The target is a YokE-like PH domain-containing protein from the DPANN group.

Target sequence: MNKTQERALNWLIQEGHKKQDITFKQSSPCFFIKDKKYDVKRLYGNQIIFYNNQYKQLKKFPNTTILVFRDNESSPYQKINFSEIKDLPSRYKDIEINWVDISTQVRTLRISDKTKERLQEHGKMGEDFDNLINRLLDTLEKHERKK

Starting binder sequence: MSLDEIKQAAFDAAYDEAKKRRPGREFNIVRLELKGNTAIVGPAYVEDPSDVLVFRIKWRDEGGNFVVLDIEQIQ

In silico complex, binder last:
Amino acid sequence: MNKTQERALNWLIQEGHKKQDITFKQSSPCFFIKDKKYDVKRLYGNQIIFYNNQYKQLKKFPNTTILVFRDNESSPYQKINFSEIKDLPSRYKDIEINWVDISTQVRTLRISDKTKERLQEHGKMGEDFDNLINRLLDTLEKHERKK
Amino acid sequence: MSLDEIKQAAFDAAYDEAKKRRPGREFNIVRLELKGNTAIVGPAYVEDPSDVLVFRIKWRDEGGNFVVLDIEQIQ
Repeated sequence: MNKTQERALNWLIQEGHKKQDITFKQSSPCFFIKDKKYDVKRLYGNQIIFYNNQYKQLKKFPNTTILVFRDNESSPYQKINFSEIKDLPSRYKDIEINWVDISTQVRTLRISDKTKERLQEHGKMGEDFDNLINRLLDTLEKHERKK
Repeated sequence: MSLDEIKQAAFDAAYDEAKKRRPGREFNIVRLELKGNTAIVGPAYVEDPSDVLVFRIKWRDEGGNFVVLDIEQIQ
């Protein structure tokens, strides 16, 4: 649970909910109280940010209330029903909404030192492992098509 | 940690550092690059685009938490 989510939890308790009735999940929405759902956003200057996976999850729960917090504030600056923004507007009142479309998900590979050294032997100056691996795969796929 | 959790934590760390170094200024987040356990985050100034802050953040995952090891201003 991040600091903004902790403030949102504290605010929900101040609003009269019992902590035992509040379910937190590492997801969007992140708080569940009976049939009510909440998600939490930090206001970065005048903007909030939604990532593609968060948008996809929130579409399943369009009645989710988005709690927007300014820094160091104990109550929300704004409450947004997700149904009001599900069509990807660039703004809600004075808040800019940045809808981040992430086409590629970055992953970590666990490889032995020996494998790493073999990969590096094929590397070019300034080439990271992602570029190197894709270039090797492109070469392999071209070779396989000649069969 | 999920990729979205990492991104949010990296933005939070950079925004907090920018507010610390430039008290009274406002920032939008316009740049994020993740490479392993290094994040490059660049806030954009609302009022003065010539005063640019870019941070290199070294971090690690400790029990599902984004733990900042180092923040370096690189621009």

All structures and binding outcomes here are computed predictions, not measurements.

Are I29V and K35E, made together in the starting binder, favourable or unfavourable for binding?

Result: Unfavourable, by prediction. Ile29, on the binder's first strand, rests against the target's Tyr44, while Lys35 has no lasting contact. The mutant cannot be placed reliably on the target. Valine is a carbon shorter and may reach the ring less well, but the charge reversal at 35 could also matter. We keep the starting design.

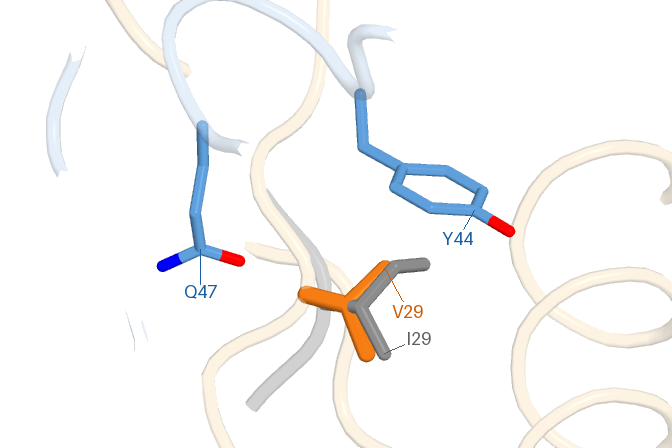
I29V near the target's Tyr44 and Gln47, with the old side chain gray, the new one orange and target residues blue. Dashes in these pictures mark polar contacts in a single prediction; only those that persist from model to model count as bonds in the text.

Where does a mutant with E5D and Y15E stand relative to the starting design?

Result: Far behind in predicted binding. On the binder's first helix, Glu5 touches the target's Gln26, and Tyr15 lies against the target's Arg42 and Tyr44 while hydrogen bonding to the Gly45 backbone. No dependable binding mode remains. Glutamate lacks the ring's broad surface, a plausible cause, though Glu5 is shortened too. Neither change stays.

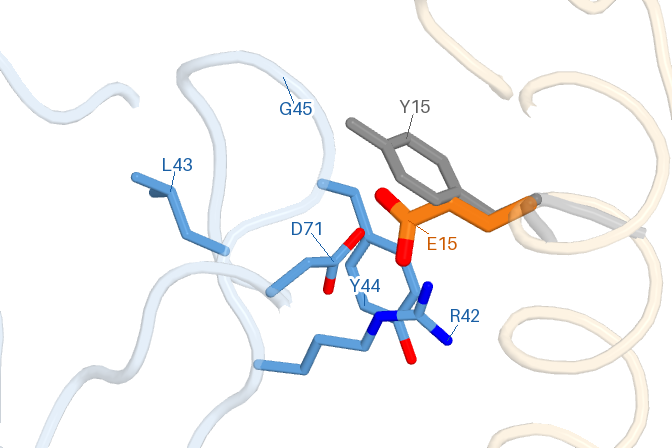
Y15E laid onto the earlier pose, with the target's Arg42, Leu43, Tyr44, Gly45 and Asp71.

Up, down or flat: binding after K7E and F27L?

Result: Sharply down, in the prediction. The binder's Lys7 leans on the target's Tyr51, and its Phe27 makes a backbone hydrogen bond with the target's Gly45. The mutant's position is uncertain. Leucine has the same backbone groups, so any harm at 27 is presumably indirect, and we cannot separate it from the charge reversal at 7. Both are dropped.

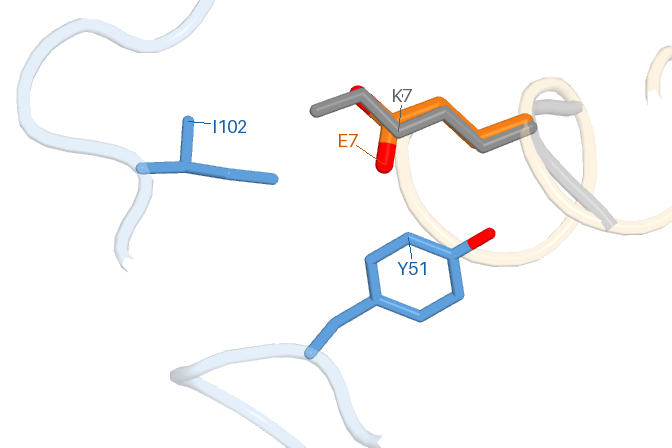
K7E laid onto the earlier pose, beside the target's Tyr51 and Ile102.

Suppose we introduce K7Q and Q8E. What happens to binding?

Result: It is predicted to improve. The binder's Gln7 keeps the contact that lysine made with the target's Tyr51. Gln8 only grazed the target's Asn2, Tyr44, Tyr51 and Gln54, whereas Glu8 settles against Tyr51. Fuller cover of that ring may explain the gain, though neither change can be credited alone. This mutant becomes the best design so far.

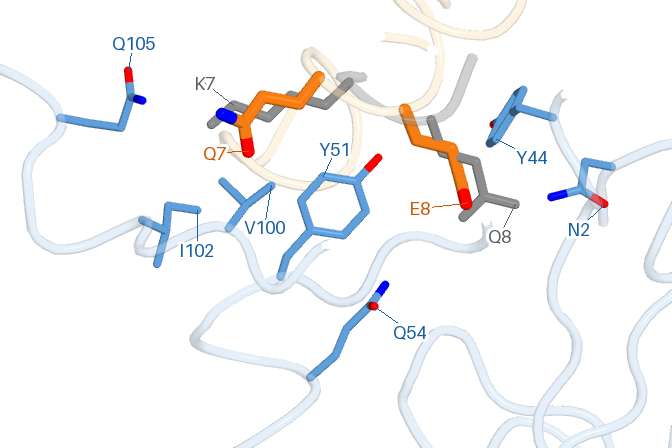
K7Q and Q8E among the target's Asn2, Tyr44, Tyr51, Gln54, Val100, Ile102 and Gln105.

Is adding L3Y and Y15E favourable or unfavourable?

Result: Strongly unfavourable, as modelled. Leu3, at the start of the binder's helix, touches the target's Ile102 and Gln105, and Tyr15 covers the target's Arg42 and Tyr44. The mutant finds no convincing placement. Both mutants with Y15E fare badly, which suggests the ring matters, but each carries a second change. We discard the pair.

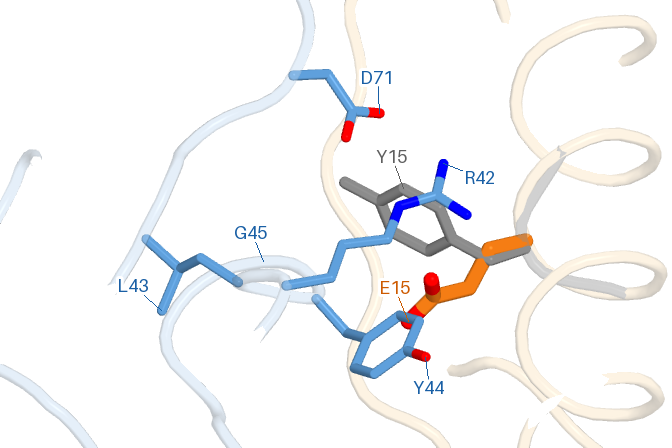
Y15E superimposed on the earlier pose, near the target's Arg42, Leu43, Tyr44, Gly45 and Asp71.

Where does D4I stand relative to the best design so far?

Result: Far behind, by prediction. The binder's Asp4 sits against the target's Tyr51, and this change alone leaves the docking uncertain. Isoleucine might seem a natural partner for a ring, but the target's polar Asn53 and Gln54 are close by. A small hydrogen bond acceptor probably suits that setting better than a branched hydrocarbon. Asp4 stays.

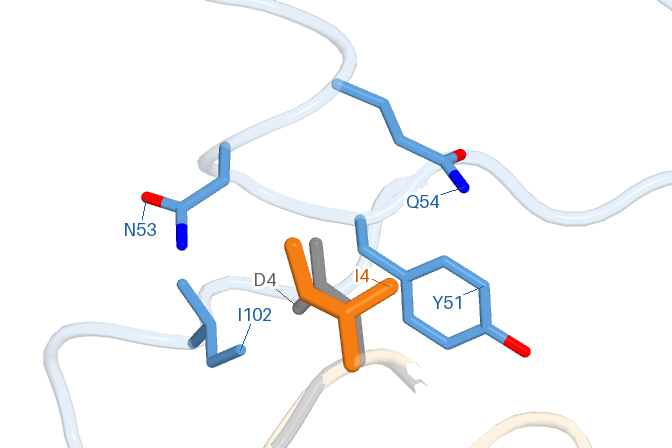
D4I laid onto the earlier pose, with the target's Tyr51, Asn53, Gln54 and Ile102.

Up, down or flat: binding after E8L and F11Y?

Result: Predicted to go steeply down. The binder's Glu8 contacts the target's Tyr51, and Phe11, a helical turn along, meets the target's Tyr44, Ile49 and Tyr51. No trustworthy complex emerges. An added hydroxyl may crowd this hydrophobic patch, or leucine may be a poor substitute for Glu8. Neither is kept.

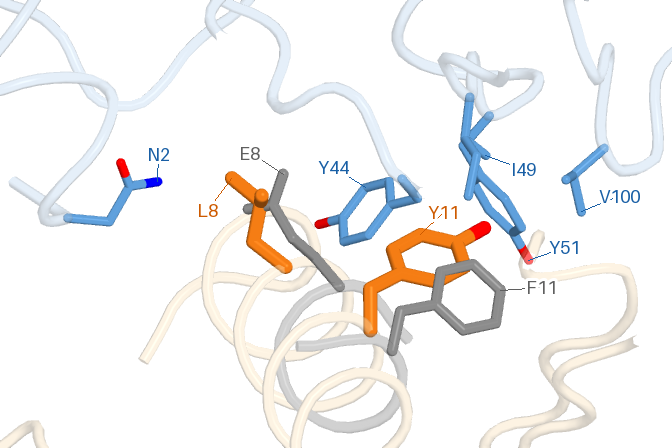
F11Y and E8L near the target's Asn2, Tyr44, Ile49, Tyr51 and Val100.

What would happen to binding with L3Y and K19Y?

Result: It is expected to weaken greatly. The binder's Leu3 lies against the target's Ile102 and Gln105, and Lys19, at the far end of the helix, just brushes the target's Asp71. The mutant has no clear seat on the target. Extra bulk at 3 or the loss of a positive charge near Asp71 could be responsible. Both are set aside.

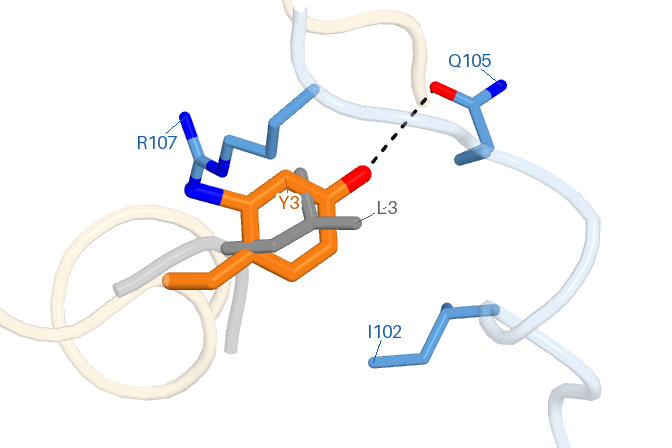
L3Y beside the target's Ile102, Gln105 and Arg107.

Is Y15F favourable or unfavourable for binding?

Result: Unfavourable, in the model. The binder's Phe15 still lies against the target's Arg42 and Tyr44, but without a hydroxyl it cannot hydrogen bond to the Gly45 backbone. A bond from the binder's Asn28 to the target's Glu96 also goes. Since only the hydroxyl is removed, we can infer that it contributes beyond the ring itself. Tyr15 stays.

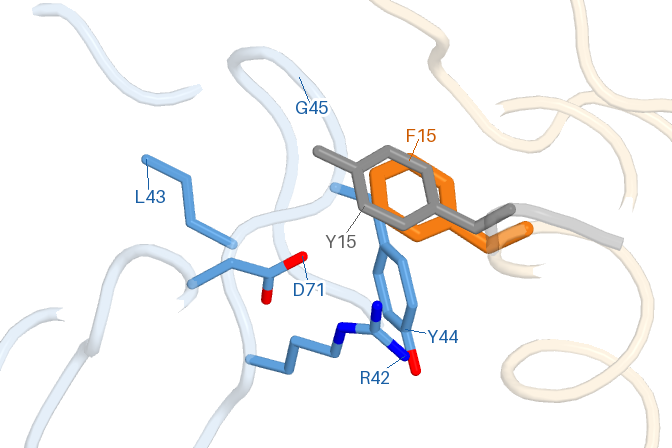
Y15F with the target's Arg42, Leu43, Tyr44, Gly45 and Asp71.

Where does a mutant with D4M and F11M stand against the best design so far?

Result: Behind it in computed binding. The binder's Met4 keeps contact with the target's Tyr51 and adds Gln54, while Met11 holds Tyr44 and Ile49 but lets go of Tyr51. The whole binder shifts. Its Gln7 leaves Tyr51 and its Asn28 leaves Gln47. Near the target's Asp71, Tyr15 gains a hydrogen bond, and Glu26 replaces Asp16 as the neighbouring like charge. With so much moving, neither methionine can be singled out, and we keep neither.

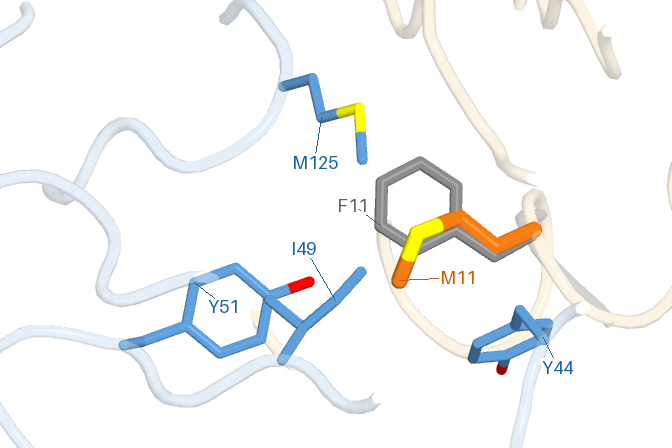
F11M with the old binder laid onto the new pose, near the target's Tyr44, Ile49, Tyr51 and Met125.

Up, down or flat: binding after E47D?

Result: Flat, by prediction. Position 47 lies in a binder loop, and neither acid makes a persistent contact with the target. Elsewhere the binder's Asp4 picks up the target's Asn53, with no evident benefit. Keeping the charge away from the interface seems to matter little, and Glu47 remains.

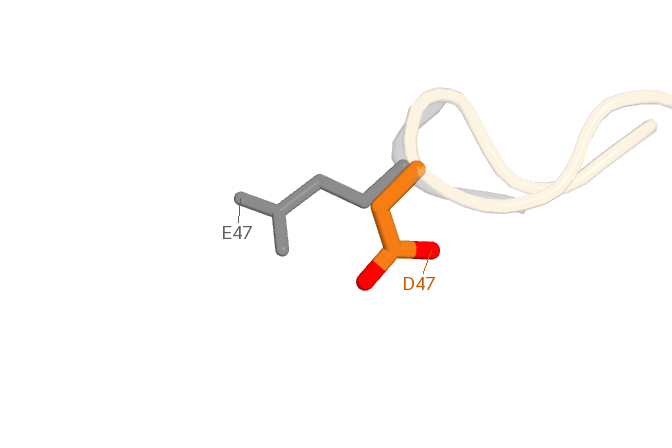
E47D, with no target residue close enough to be drawn.

Suppose we make D12T and N28S. What happens to binding?

Result: It is predicted to become much weaker. The binder's Asp12 forms a salt bridge with the target's Arg42 and a hydrogen bond to Tyr44. Asn28, on the binder's strand, hydrogen bonds to the target's Asn46 and Glu96 and touches Gln47. The mutant cannot be docked with any assurance. Threonine lacks the charge and serine has less reach, so either could be the cause. Both are dropped.

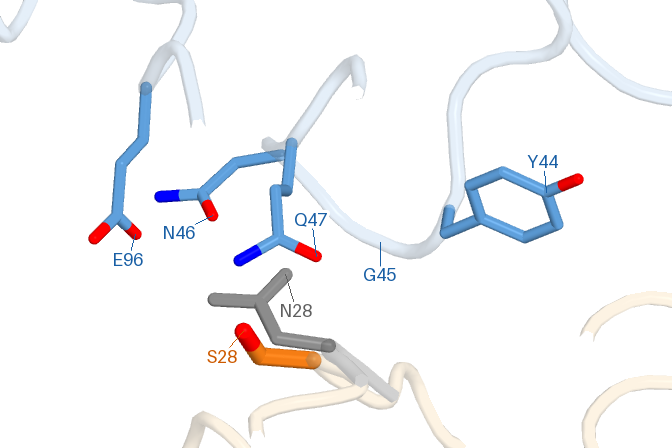
N28S laid onto the earlier pose, with the target's Tyr44, Gly45, Asn46, Gln47 and Glu96.

Is E26Y favourable or unfavourable for binding?

Result: Unfavourable, as computed. Glu26, in the loop before the binder's first strand, only skims the target's Gly45. Tyr26 lies against Gly45 and Asn46 and hydrogen bonds to both the backbone and side chain of Asn46. The binder's Gln7 also reaches the target's Ile102. These added contacts do not explain the decline, and the change is not kept.

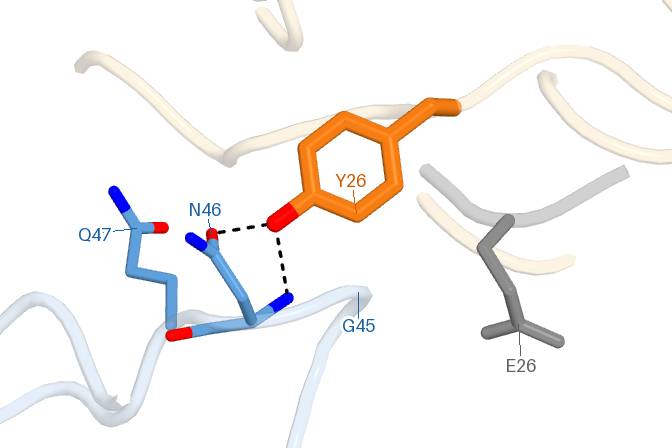
E26Y beside the target's Gly45, Asn46 and Gln47.

Where does a mutant with E26D and G63D stand relative to the best design so far?

Result: Ahead of it in predicted binding. The binder's shorter Asp26 fits against the target's Gly45, although the bond from its Asn28 to the target's Glu96 is lost. Position 63, in another binder loop, has no stable target contact before or after. A compact acid may suit the Gly45 loop, but an indirect effect of Asp63 is possible. We carry both forward.

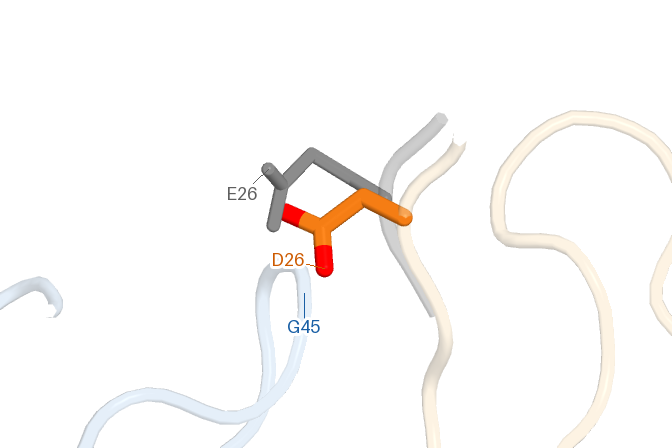
E26D next to the target's Gly45.

Up, down or flat: binding after K19P?

Result: Far down, in the prediction. In the best design so far, the binder's Lys19 forms a salt bridge with the target's Asp71. Proline loses it, and the binder's Asp26 comes away from Gly45, although Phe11 gains the target's Val100. Proline also lacks the backbone hydrogen a helix needs, so lost charge and a distorted helix may both contribute. Lys19 stays.

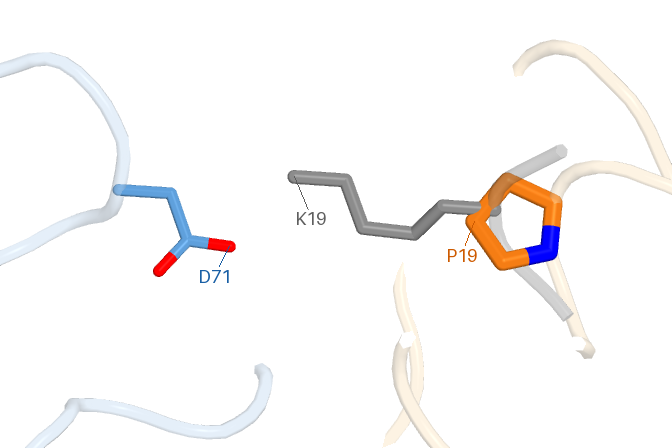
K19P near the target's Asp71.

What would happen to binding with F11V?

Result: It is predicted to improve greatly. The binder's Val11 keeps the target's Tyr44 and Ile49 and gives up Tyr51. The binder's Gln7 now hydrogen bonds to the target's Asp101, and Ile29 gains a backbone hydrogen bond with Asn98. A compact side chain may let helix and strand settle more closely. Met11 also gave up Tyr51, so releasing that ring is unlikely to be the whole explanation. This becomes the best design so far.

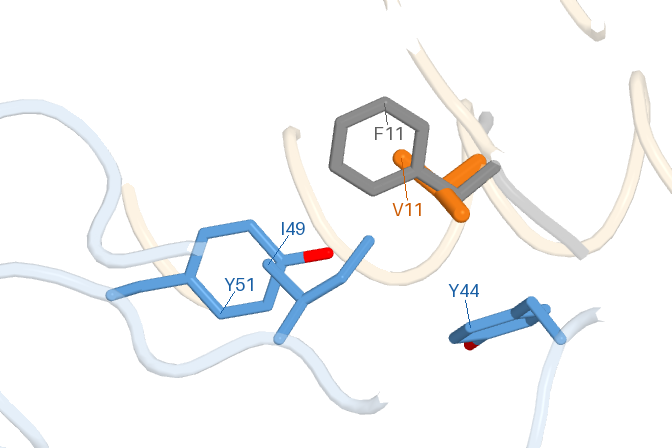
F11V with the target's Tyr44, Ile49 and Tyr51.

Are D16R and F27I favourable or unfavourable for binding?

Result: Very unfavourable, by prediction. The binder's Asp16 pairs with the target's Arg42 but also sits near the like-charged Asp71, and Phe27 bonds through its backbone to the target's Gly45. The mutant's placement is unreliable. Arginine might suit Asp71, yet would repel Arg42. Losing the ring at 27 might unsettle the strand, as may have happened with leucine. The effects cannot be separated, and neither change is kept.

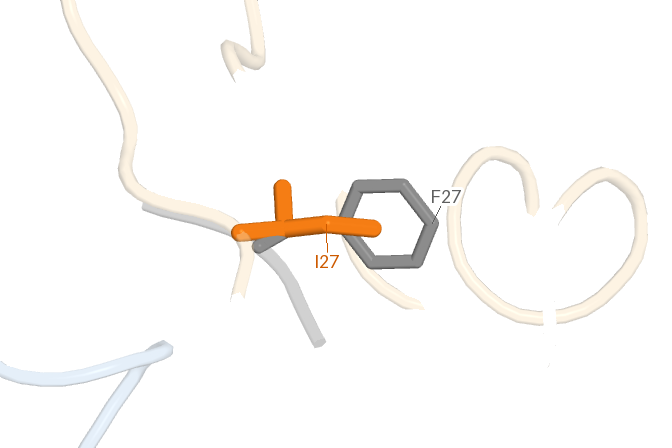
F27I, with no target residue near enough to be shown.

The best design overall carries K7Q, Q8E, F11V, E26D and G63D. Its modelled interface is confident, and its predicted binding is far better than that of the starting design.

Final binder sequence: MSLDEIQEAAVDAAYDEAKKRRPGRDFNIVRLELKGNTAIVGPAYVEDPSDVLVFRIKWRDEDGNFVVLDIEQIQ

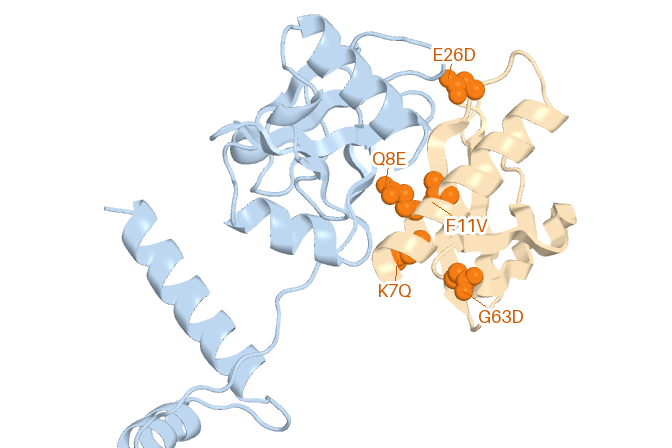
The whole final complex, with the target pale blue, the binder pale orange and side chains that differ from the start as orange spheres.

So what does this target want from a binder? The predictions favour a helix and a strand that meet around the target's Tyr44. On the helix, they favour compact, hydrophobic Val11 against Tyr44 and Ile49, and Tyr15 with its hydroxyl reaching the Gly45 backbone. The binder's acidic Asp12 and Asp16 pair with the target's Arg42, and its basic Lys19 with Asp71. Polar Asp4, Gln7 and Glu8 surround the target's Tyr51, with Asp4 bonding to the backbone of Asn53 and Gln54, and Gln7 to Asp101.

Along the strand and the loop before it, the favoured design sets a short Asp26 and the Phe27 backbone against the target's Gly45. Asn28 bonds to the target's Asn46, while Ile29 covers Tyr44 and Ile49 and makes backbone bonds with Gln47 and Asn98.

Single changes argue against isoleucine at binder position 4, the bulky phenylalanine at 11, removal of the hydroxyl at 15, proline at 19 and tyrosine at 26. Replacing Leu3, Asp12, Asp16, Phe27, Asn28 or Ile29 also looks risky, though that evidence comes only from paired changes. Throughout, the predictions appear to reward close fit and matched polar partners more than added bulk.